Minibinder mutations at the surface of a GrpB family protein

The target, a GrpB family protein: MTQQPDPDDTAPARPDPVVGERRPPWSVPVIIEDPDSVWAEWFATDAEVIRSALGPVALAVDHVGSTSVPGLPAKPIIDILLQVPDSADEDAYVPALEAVGYGLQIREPDWLEHRVLYQRRDRGAPHDINLHVLSPDLGSAEIARLLGLRDWLRVHDDDRSRYAAVKRSLATRRWRSVQDYADAKTDIVEEILAKVARRPDSAPG

The starting design, a 75-residue minibinder: DEEEELFDYKERQFLRYFERAAEEGDPFFPGGPPFDPDDPADFKREFKRWLRRQFLLGLLDGDEYEVLIEALRKR

The predicted pose of the binder on its target:
Amino acid sequence: MTQQPDPDDTAPARPDPVVGERRPPWSVPVIIEDPDSVWAEWFATDAEVIRSALGPVALAVDHVGSTSVPGLPAKPIIDILLQVPDSADEDAYVPALEAVGYGLQIREPDWLEHRVLYQRRDRGAPHDINLHVLSPDLGSAEIARLLGLRDWLRVHDDDRSRYAAVKRSLATRRWRSVQDYADAKTDIVEEILAKVARRPDSAPG
Amino acid sequence: DEEEELFDYKERQFLRYFERAAEEGDPFFPGGPPFDPDDPADFKREFKRWLRRQFLLGLLDGDEYEVLIEALRKR
């Protein structure tokens, strides 16, 4: 080493939230698979592993994202929402989850104390998992939004079919072309979330 | 390059989202007050908040999110 680090080199004003290795999205193909009932079985297995590892610290373990909606095509990534009493207290859950094959990837203390742990096939896991960790007090609005979207798509065939059609058109495209349709995905999801918010029994918070 | 293209695209998508939310209001996302468009720090904070929501909702995958957050930190 030819020089000492100075304070600007070693003490950033805001830490990088990504603590694991980055992979450029253009380095892998975009793969959207037809709906597969095995995704619910993978989640059930994954959830049992999480609950066994954490015991009472696992307040709730929910299947979320597109693989949680029967009949919806998706990338075969299992998205899991884990609620813990205090997501900032990493010692209460991260070592136990690392012992069963998860790796801490994202740390965002400035946003809801959000953490994300991954399992990845390219690191020996049987399938890809994104494990989002929130606490119910800090994350209540985002948790309601995430579960509300899932529950809506599970029971509203027309909105599910519209979203599925957009996702299938994306499945035939290269990475650059996927950006041309990202507006359509966002528009549909935001329209659905607005409907969820207007229902009498869907009050956030 | 691909990183610049992704960042520029997402910034444009965010600006369209902001304009719609400012004009129409969004009852599901309360307390998203209009940011001051003449304050670059306020804009950057709201863009980062929007990217985080996109990632959590599955509208932005983790690899894309990680690249975008690094690009935003550099600016």
């Amino acid at each position: 080493m030819t020089q000492q680090p100075d304070p600007d080199d070693t003490a950033p004003a805001r830490p990088d939230p990504v603590v694991g290795e980055r992979r450029p999205p253009w380095s892998v193909p975009v793969i959207i698979e037809d709906p597969d009932s095995v995704w619910a079985e993978w989640f059930a297995t994954d959830a049992e592993v999480i609950r066994s590892a954490l015991g009472p610290v696992a307040l709730a373990v929910d299947h979320v994202g597109s693989t949680s909606v029967p009949g919806l095509p998706a990338k075969p990534i299992i998205d899991i929402l884990l609620q813990v009493p205090d997501s900032a207290d990493e010692d209460a859950y991260v070592p136990a989850l690392e012992a069963v094959g998860y790796g801490l990837q994202i740390r965002e203390p400035d946003w809801l104390e959000h953490r994300v742990l991954y399992q990845r096939r390219d690191r020996g896991a049987p399938h890809d998992i994104n494990l989002h960790v929130l606490s119910p007090d800090l994350g209540s609005a985002e948790i309601a939004r995430l579960l509300g979207l899932r529950d809506w798509l599970r029971v509203h065939d027309d909105d599910r079919s519209r979203y599925a059609a957009v996702k299938r058109s994306l499945a035939t495209r290269r990475w650059r072309s996927v950006q041309d349709y990202a507006d359509a995905k966002t528009d549909i999801v935001e329209e659905i979330l607005a409907k969820v918010a207007r229902r009498p029994d869907s009050a956030p918070g | 390059d691909e990183e610049e293209e992704l960042f520029d695209y997402k910034e444009r998508q965010f600006l369209r989202y902001f304009e719609r939310a400012a004009e129409e209001g969004d009852p599901f996302f309360p307390g998203g007050p209009p940011f001051d468009p003449d304050d670059p720090a306020d804009f950057k904070r709201e863009f980062k908040r929007w990217l985080r929501r996109q990632f959590l909702l599955g509208l932005l995958d983790g690899d894309e999110y990680e690249v975008l957050i690094e690009a935003l930190r550099k600016r």

The binder has three helices. Helix 1 runs along the target's Q179 to E190, helix 2 faces a largely hydrophobic patch around W111, H132 and L146, and helix 3 meets I106 and a loop near the target's N-terminus. None of these binders was made or assayed, so every structure and binding effect is a prediction. Each variant is compared with the parent sequence, the best design up to that point.

1. What happens with K to Q at position 44 and R to N at 73? The binder's K44 has no stable contact, while R73 forms a salt bridge with target D16. Prediction: computed binding is essentially unchanged, and the parent stays. Both amides only graze the target's N-terminal loop, suggesting that this peripheral salt bridge is dispensable.

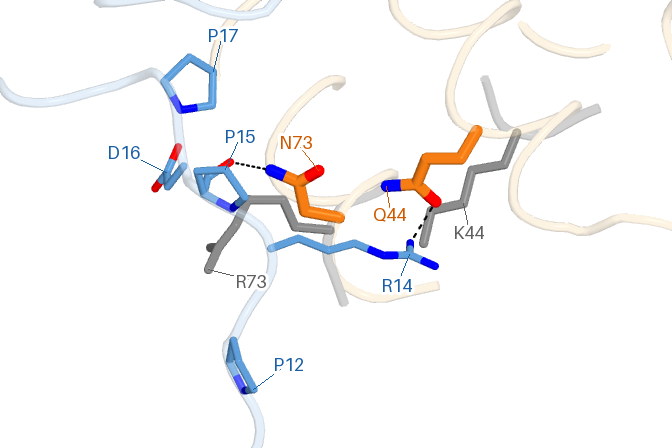
R to N at 73 and K to Q at 44 near target R14, D16 and P17, with old side chains gray, new ones orange and target residues blue. Only one of the repeated predictions is pictured each time, with dashes for its possible hydrogen bonds; the text goes by what most predictions agree on, which may be fewer bonds.

2. How about Y to A at position 9 with F to P at 29? The binder's Y9 lies against target Q179 and A182 and hydrogen bonds to D183; F29 rests on target R145. Prediction: the pair is strongly disfavored by the calculation. Neither replacement keeps a lasting contact, and the binder docks differently. Losing aromatic surface probably removes support, though either mutation could be responsible.

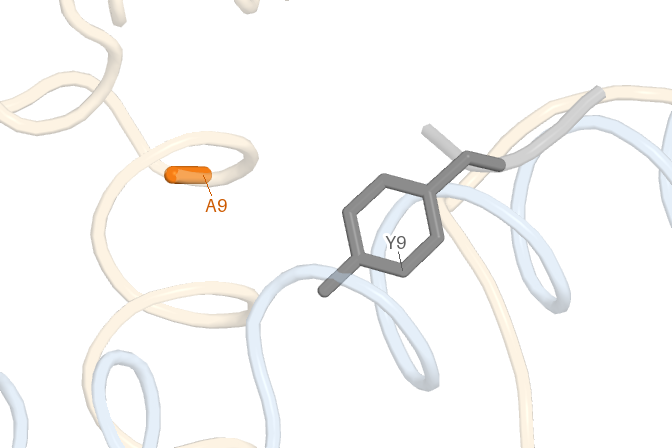
Y to A at 9, with the old binder overlaid on the new pose and no target residue near enough to draw.

3. What do R to H at position 52, E to I at 64 and V to I at 67 do? The binder's R52 forms salt bridges with target E108 and D110 and leans on W111. Its E64 and V67 touch target P25, and V67 also reaches W26. Prediction: computed binding goes down sharply. H52 hydrogen bonds to E108 without the salt bridges, I67 loses W26, and the pose shifts. The rigid ring and branched isoleucines may fit poorly, but their effects cannot be separated.

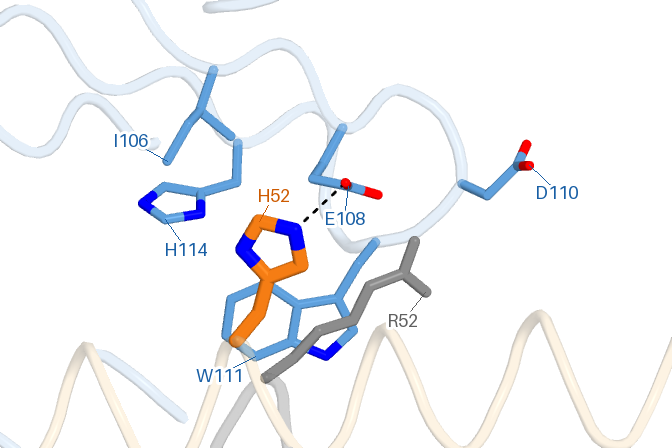
R to H at 52, beside target E108, D110 and W111.

4. What follows from F to W at position 55 and Y to L at 65? The binder's F55 sits against target I106, H114, V116 and H132. Its Y65 covers I106 and hydrogen bonds to E108. Prediction: this variant ranks far lower. W55 keeps the same partners, but L65 loses I106 and only brushes E108. Leucine may be too short here, or tryptophan may crowd the neighboring site.

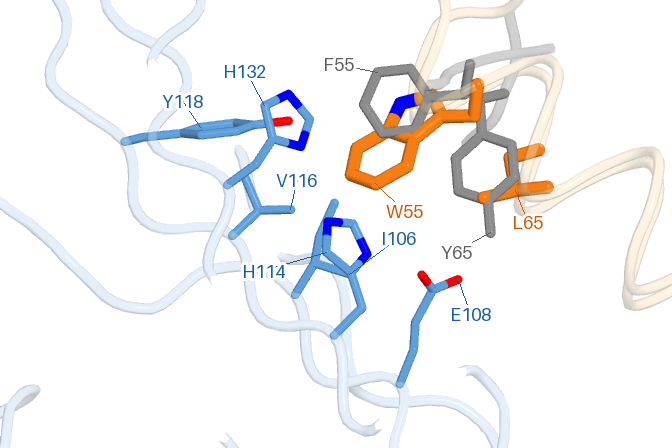
F to W at 55 and Y to L at 65, with target I106, E108, H114, V116 and H132.

5. And Y to F at position 17 with Y to W at 65? The binder's Y17 touches target E190, and Y65 meets I106 and E108. Prediction: the predicted effect is strongly negative. F17 still touches E190. W65 adds target P17 but gives up the E108 hydrogen bond, and the binder's Q54 loses its bond to target T186. The larger ring may disturb the surrounding fit, although position 17 could contribute.

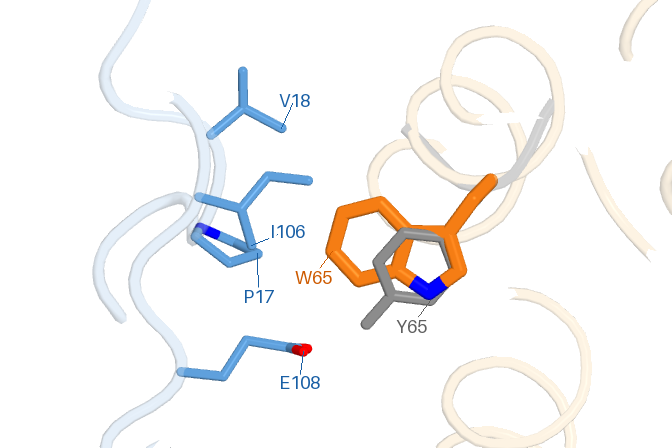
Y to W at 65, among target P17, I106 and E108.

6. What comes of R to N at position 49, R to S at 52 and Y to F at 65? The binder's R49 skims target W111, R52 pairs with E108 and D110, and Y65 contacts I106 and E108. Prediction: the combination is favored by the calculation and becomes the parent sequence. N49 and S52 nestle against W111, S52 hydrogen bonds to E108, and F65 keeps I106. The binder's K48 gains a salt bridge to target E108, and its D26 gains one to R145. Shorter side chains may let helix 2 settle around W111, though no mutation can take sole credit.

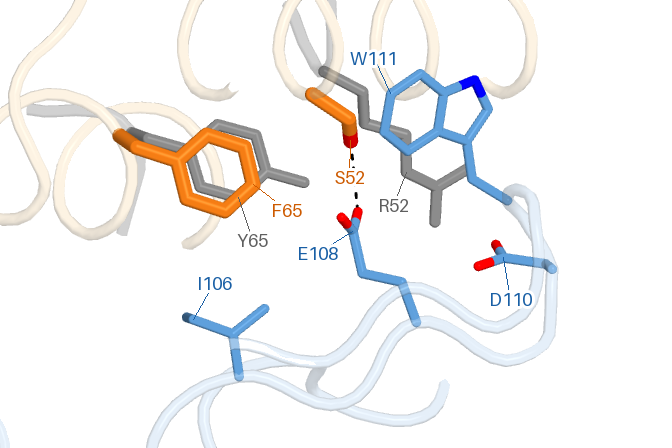
R to S at 52 and Y to F at 65, facing target I106, E108, D110 and W111.

7. What about F to D at position 28, N to W at 49 and L to W at 56? The binder's F28 touches target R145, L193 and A197, N49 touches W111, and L56 lies among W111, H132 and L146. Prediction: the variant ranks about level with the parent, which is kept. D28 loses contact, W49 hydrogen bonds to the target's D110 backbone, and W56 extends to L81, L134, E142 and I143. Gains on helix 2 may offset the loss in the loop.

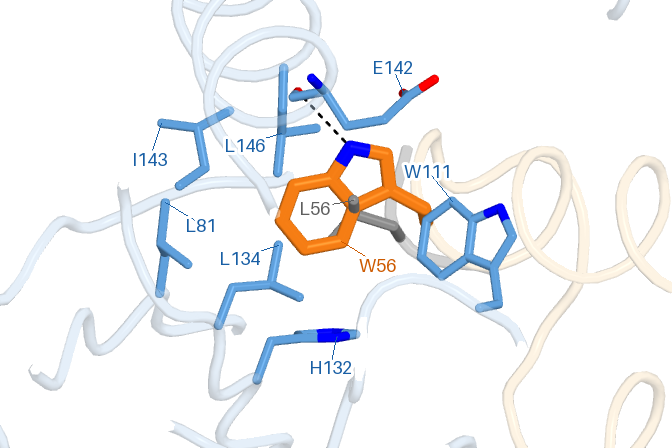
L to W at 56, surrounded by target L81, W111, H132, L134, E142 and L146.

8. How does F to L at position 28 fare alongside N to H at 49 and E to G at 70? The binder's F28 spans target R145, L193 and A197, and N49 meets W111. Its E70 pairs with target R22 but sits near the like-charged D16. Prediction: computed binding holds steady, so the parent remains. L28 keeps only R145, while H49 bonds to the D110 backbone. Glycine removes an attraction and a repulsion, which may cancel.

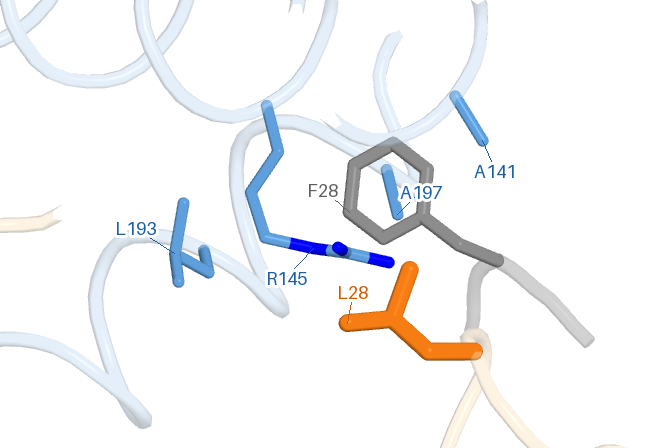
F to L at 28, near target R145, L193 and A197.

9. What if F to L at position 28 comes with E to Y at 64? The binder's F28 again starts against target R145, L193 and A197, while E64 hardly reaches K75. Prediction: the effect is roughly neutral, and neither mutation is kept. L28 retreats to R145, and Y64 finds target P25 and W175. Position 28 appears not to require an aromatic ring.

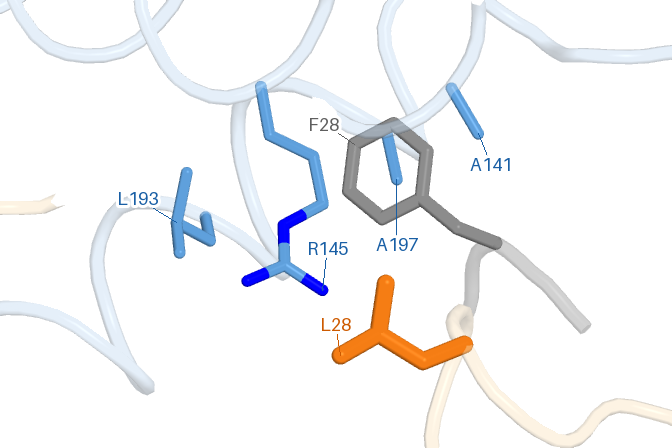
F to L at 28 in this variant, with target A141, R145, L193 and A197.

10. What is the effect of E to I at position 3 and E to A at 66? The binder's E3 grazes target P25; E66 touches V18 and hydrogen bonds to Q105 and Y118. Prediction: the pair is predicted to diminish binding. I3 reaches target W26, while A66 trades its side-chain hydrogen bonds for a backbone bond to R22. The pose shifts and contacts elsewhere disappear, so the cost may extend beyond the mutated sites.

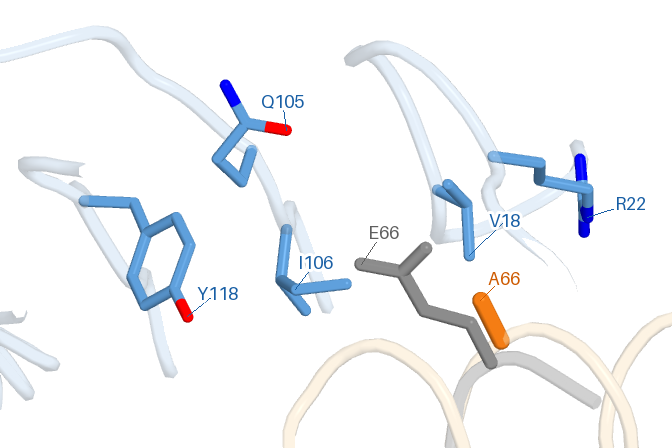
E to A at 66, beside target V18, R22, Q105 and Y118.

11. Where do D to G at position 26 and S to N at 52 lead? The binder's D26 pairs with target R145, and S52 contacts E108 and W111. Prediction: computed binding goes down. G26 makes no stable contact; N52 adds a hydrogen bond to target H114, but the binder shifts. Variants 7 to 9 lost the D26 salt bridge with no net predicted cost, so bulk at 52 or glycine's flexibility seems a likelier cause.

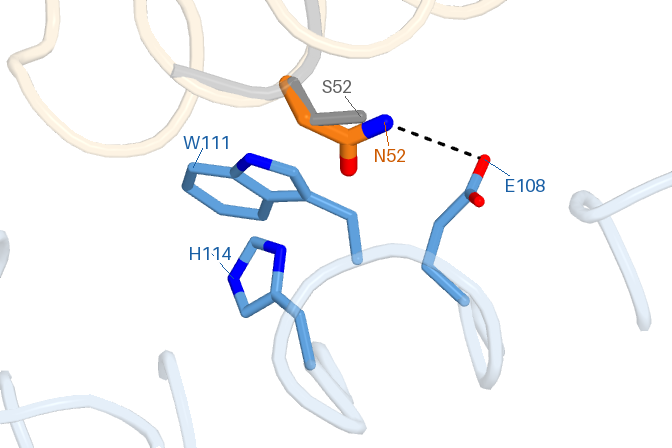
S to N at 52, next to target E108, W111 and H114.

12. What results from E to K at position 5 and Q to S at 13? The binder's E5 lightly touches target Q179, while Q13 hydrogen bonds to D183 and the A182 backbone. Prediction: these mutations are predicted to boost binding, and both enter the parent sequence. K5 makes a backbone hydrogen bond with Q179, S13 only skims D183 and T186, and the binder's R20 regains a salt bridge with target E190. Contacts explain this only partly; a more positive helix 1 may suit this acidic stretch.

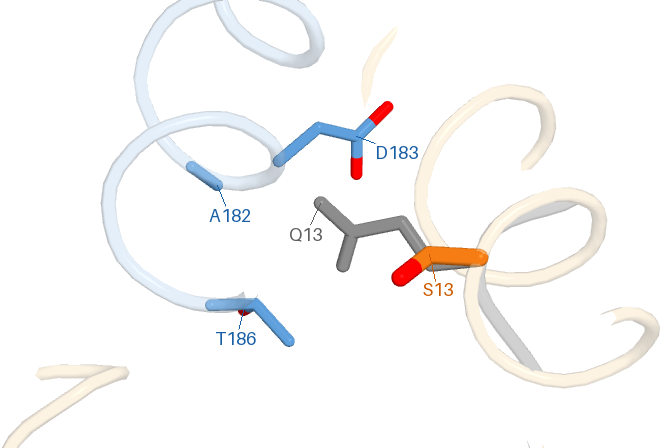
Q to S at 13, opposite target A182, D183 and T186.

13. How do R to F at position 53 and L to T at 59 compare? The binder's R53 lies along target W111 and R145 and pairs with E142. Its L59 rests on target K185, T186 and V189. Prediction: the variant ranks lower and is dropped. F53 keeps the same neighbors without the salt bridge, and T59 retains V189 and a backbone hydrogen bond to K185. Lost charge pairing, reduced hydrophobic cover or both could account for it.

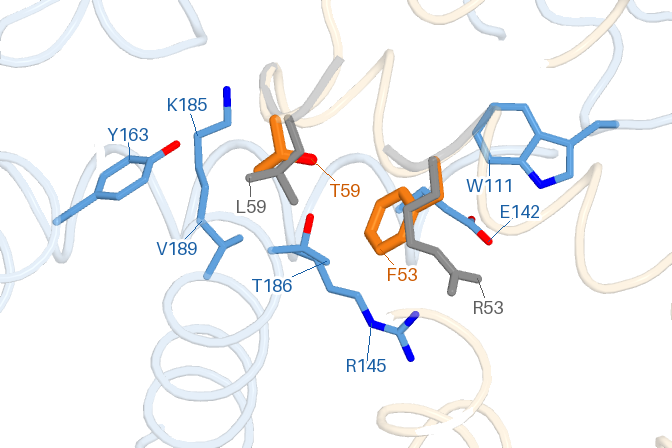
R to F at 53 and L to T at 59, with target W111, E142, R145, K185 and V189.

14. What happens with L to R at position 57 and E to K at 66? The binder's L57 touches target R145 and L146, and E66 bonds to Q105 and Y118. Prediction: the calculation disfavors this pair. R57 pairs with target E142 but leaves L146 and sits close to the positive R145. K66 keeps a bond to Q105 and lies against target R22, and the pose shifts. Placing positive charges beside arginines is a plausible penalty.

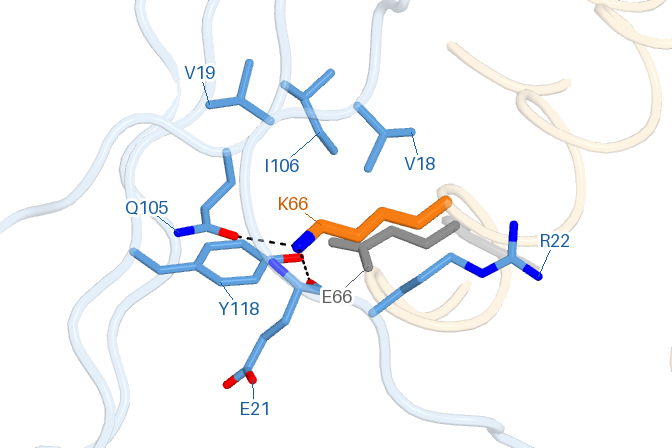
E to K at 66, among target V18, E21, R22, Q105 and Y118.

15. What about L to Y at position 56 with E to Y at 66? The binder's L56 contacts target W111, H132 and L146; E66 touches V18 and I106 and bonds to Q105 and Y118. Prediction: computed binding is about the same, and the parent stands. Y56 adds target L134 and a hydrogen bond to the E142 backbone, while Y66 merely brushes V18. Either the changes offset each other or the E66 bonds matter less than they appear to.

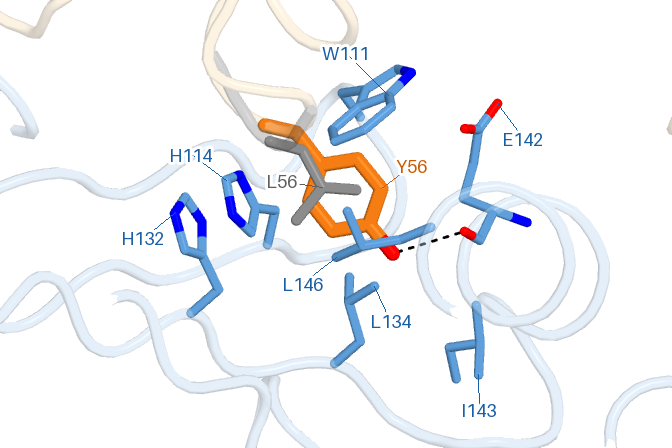
L to Y at 56, with target W111, H132, L134, E142 and L146.

The best design is variant 12, which ranks far above the start and has a confidently predicted interface. It carries E to K at 5, Q to S at 13, R to N at 49, R to S at 52 and Y to F at 65.

Its sequence: DEEEKLFDYKERSFLRYFERAAEEGDPFFPGGPPFDPDDPADFKREFKNWLSRQFLLGLLDGDEFEVLIEALRKR

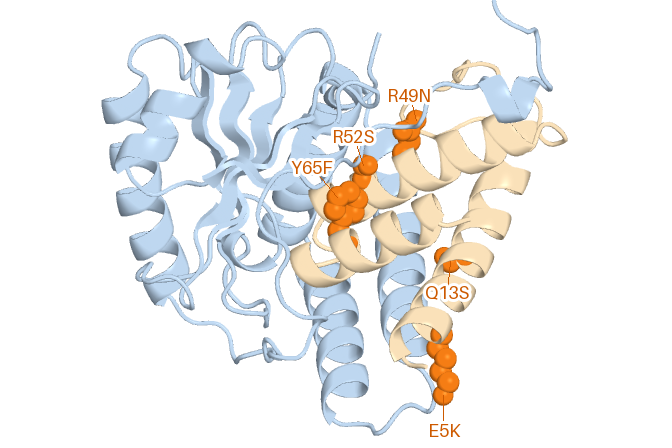
The final complex, with the target pale blue, the binder pale orange and the mutated side chains as orange spheres.

What does this target want? With the caveat that mutations always came in groups, the predictions favor a hydrophobic core of binder F55, L56, L57 and L59, meeting target V116, H132, L146 and V189. Position 56 also has room for aromatics. Around that core, they favor a small polar residue at binder position 52 beside target E108 and W111, arginine at 53 for E142, and phenylalanine at 65 over I106. On helix 1, they favor Y9, K5 and a small S13, with R16 and R20 facing target D187 and E190.

Binder positions 28, 49, 70 and 73 look forgiving. The predictions argue against stripping the rings from 9 and 29 together, and against combinations with histidine or asparagine at 52, leucine or tryptophan at 65, or positive charges at 57 and 66.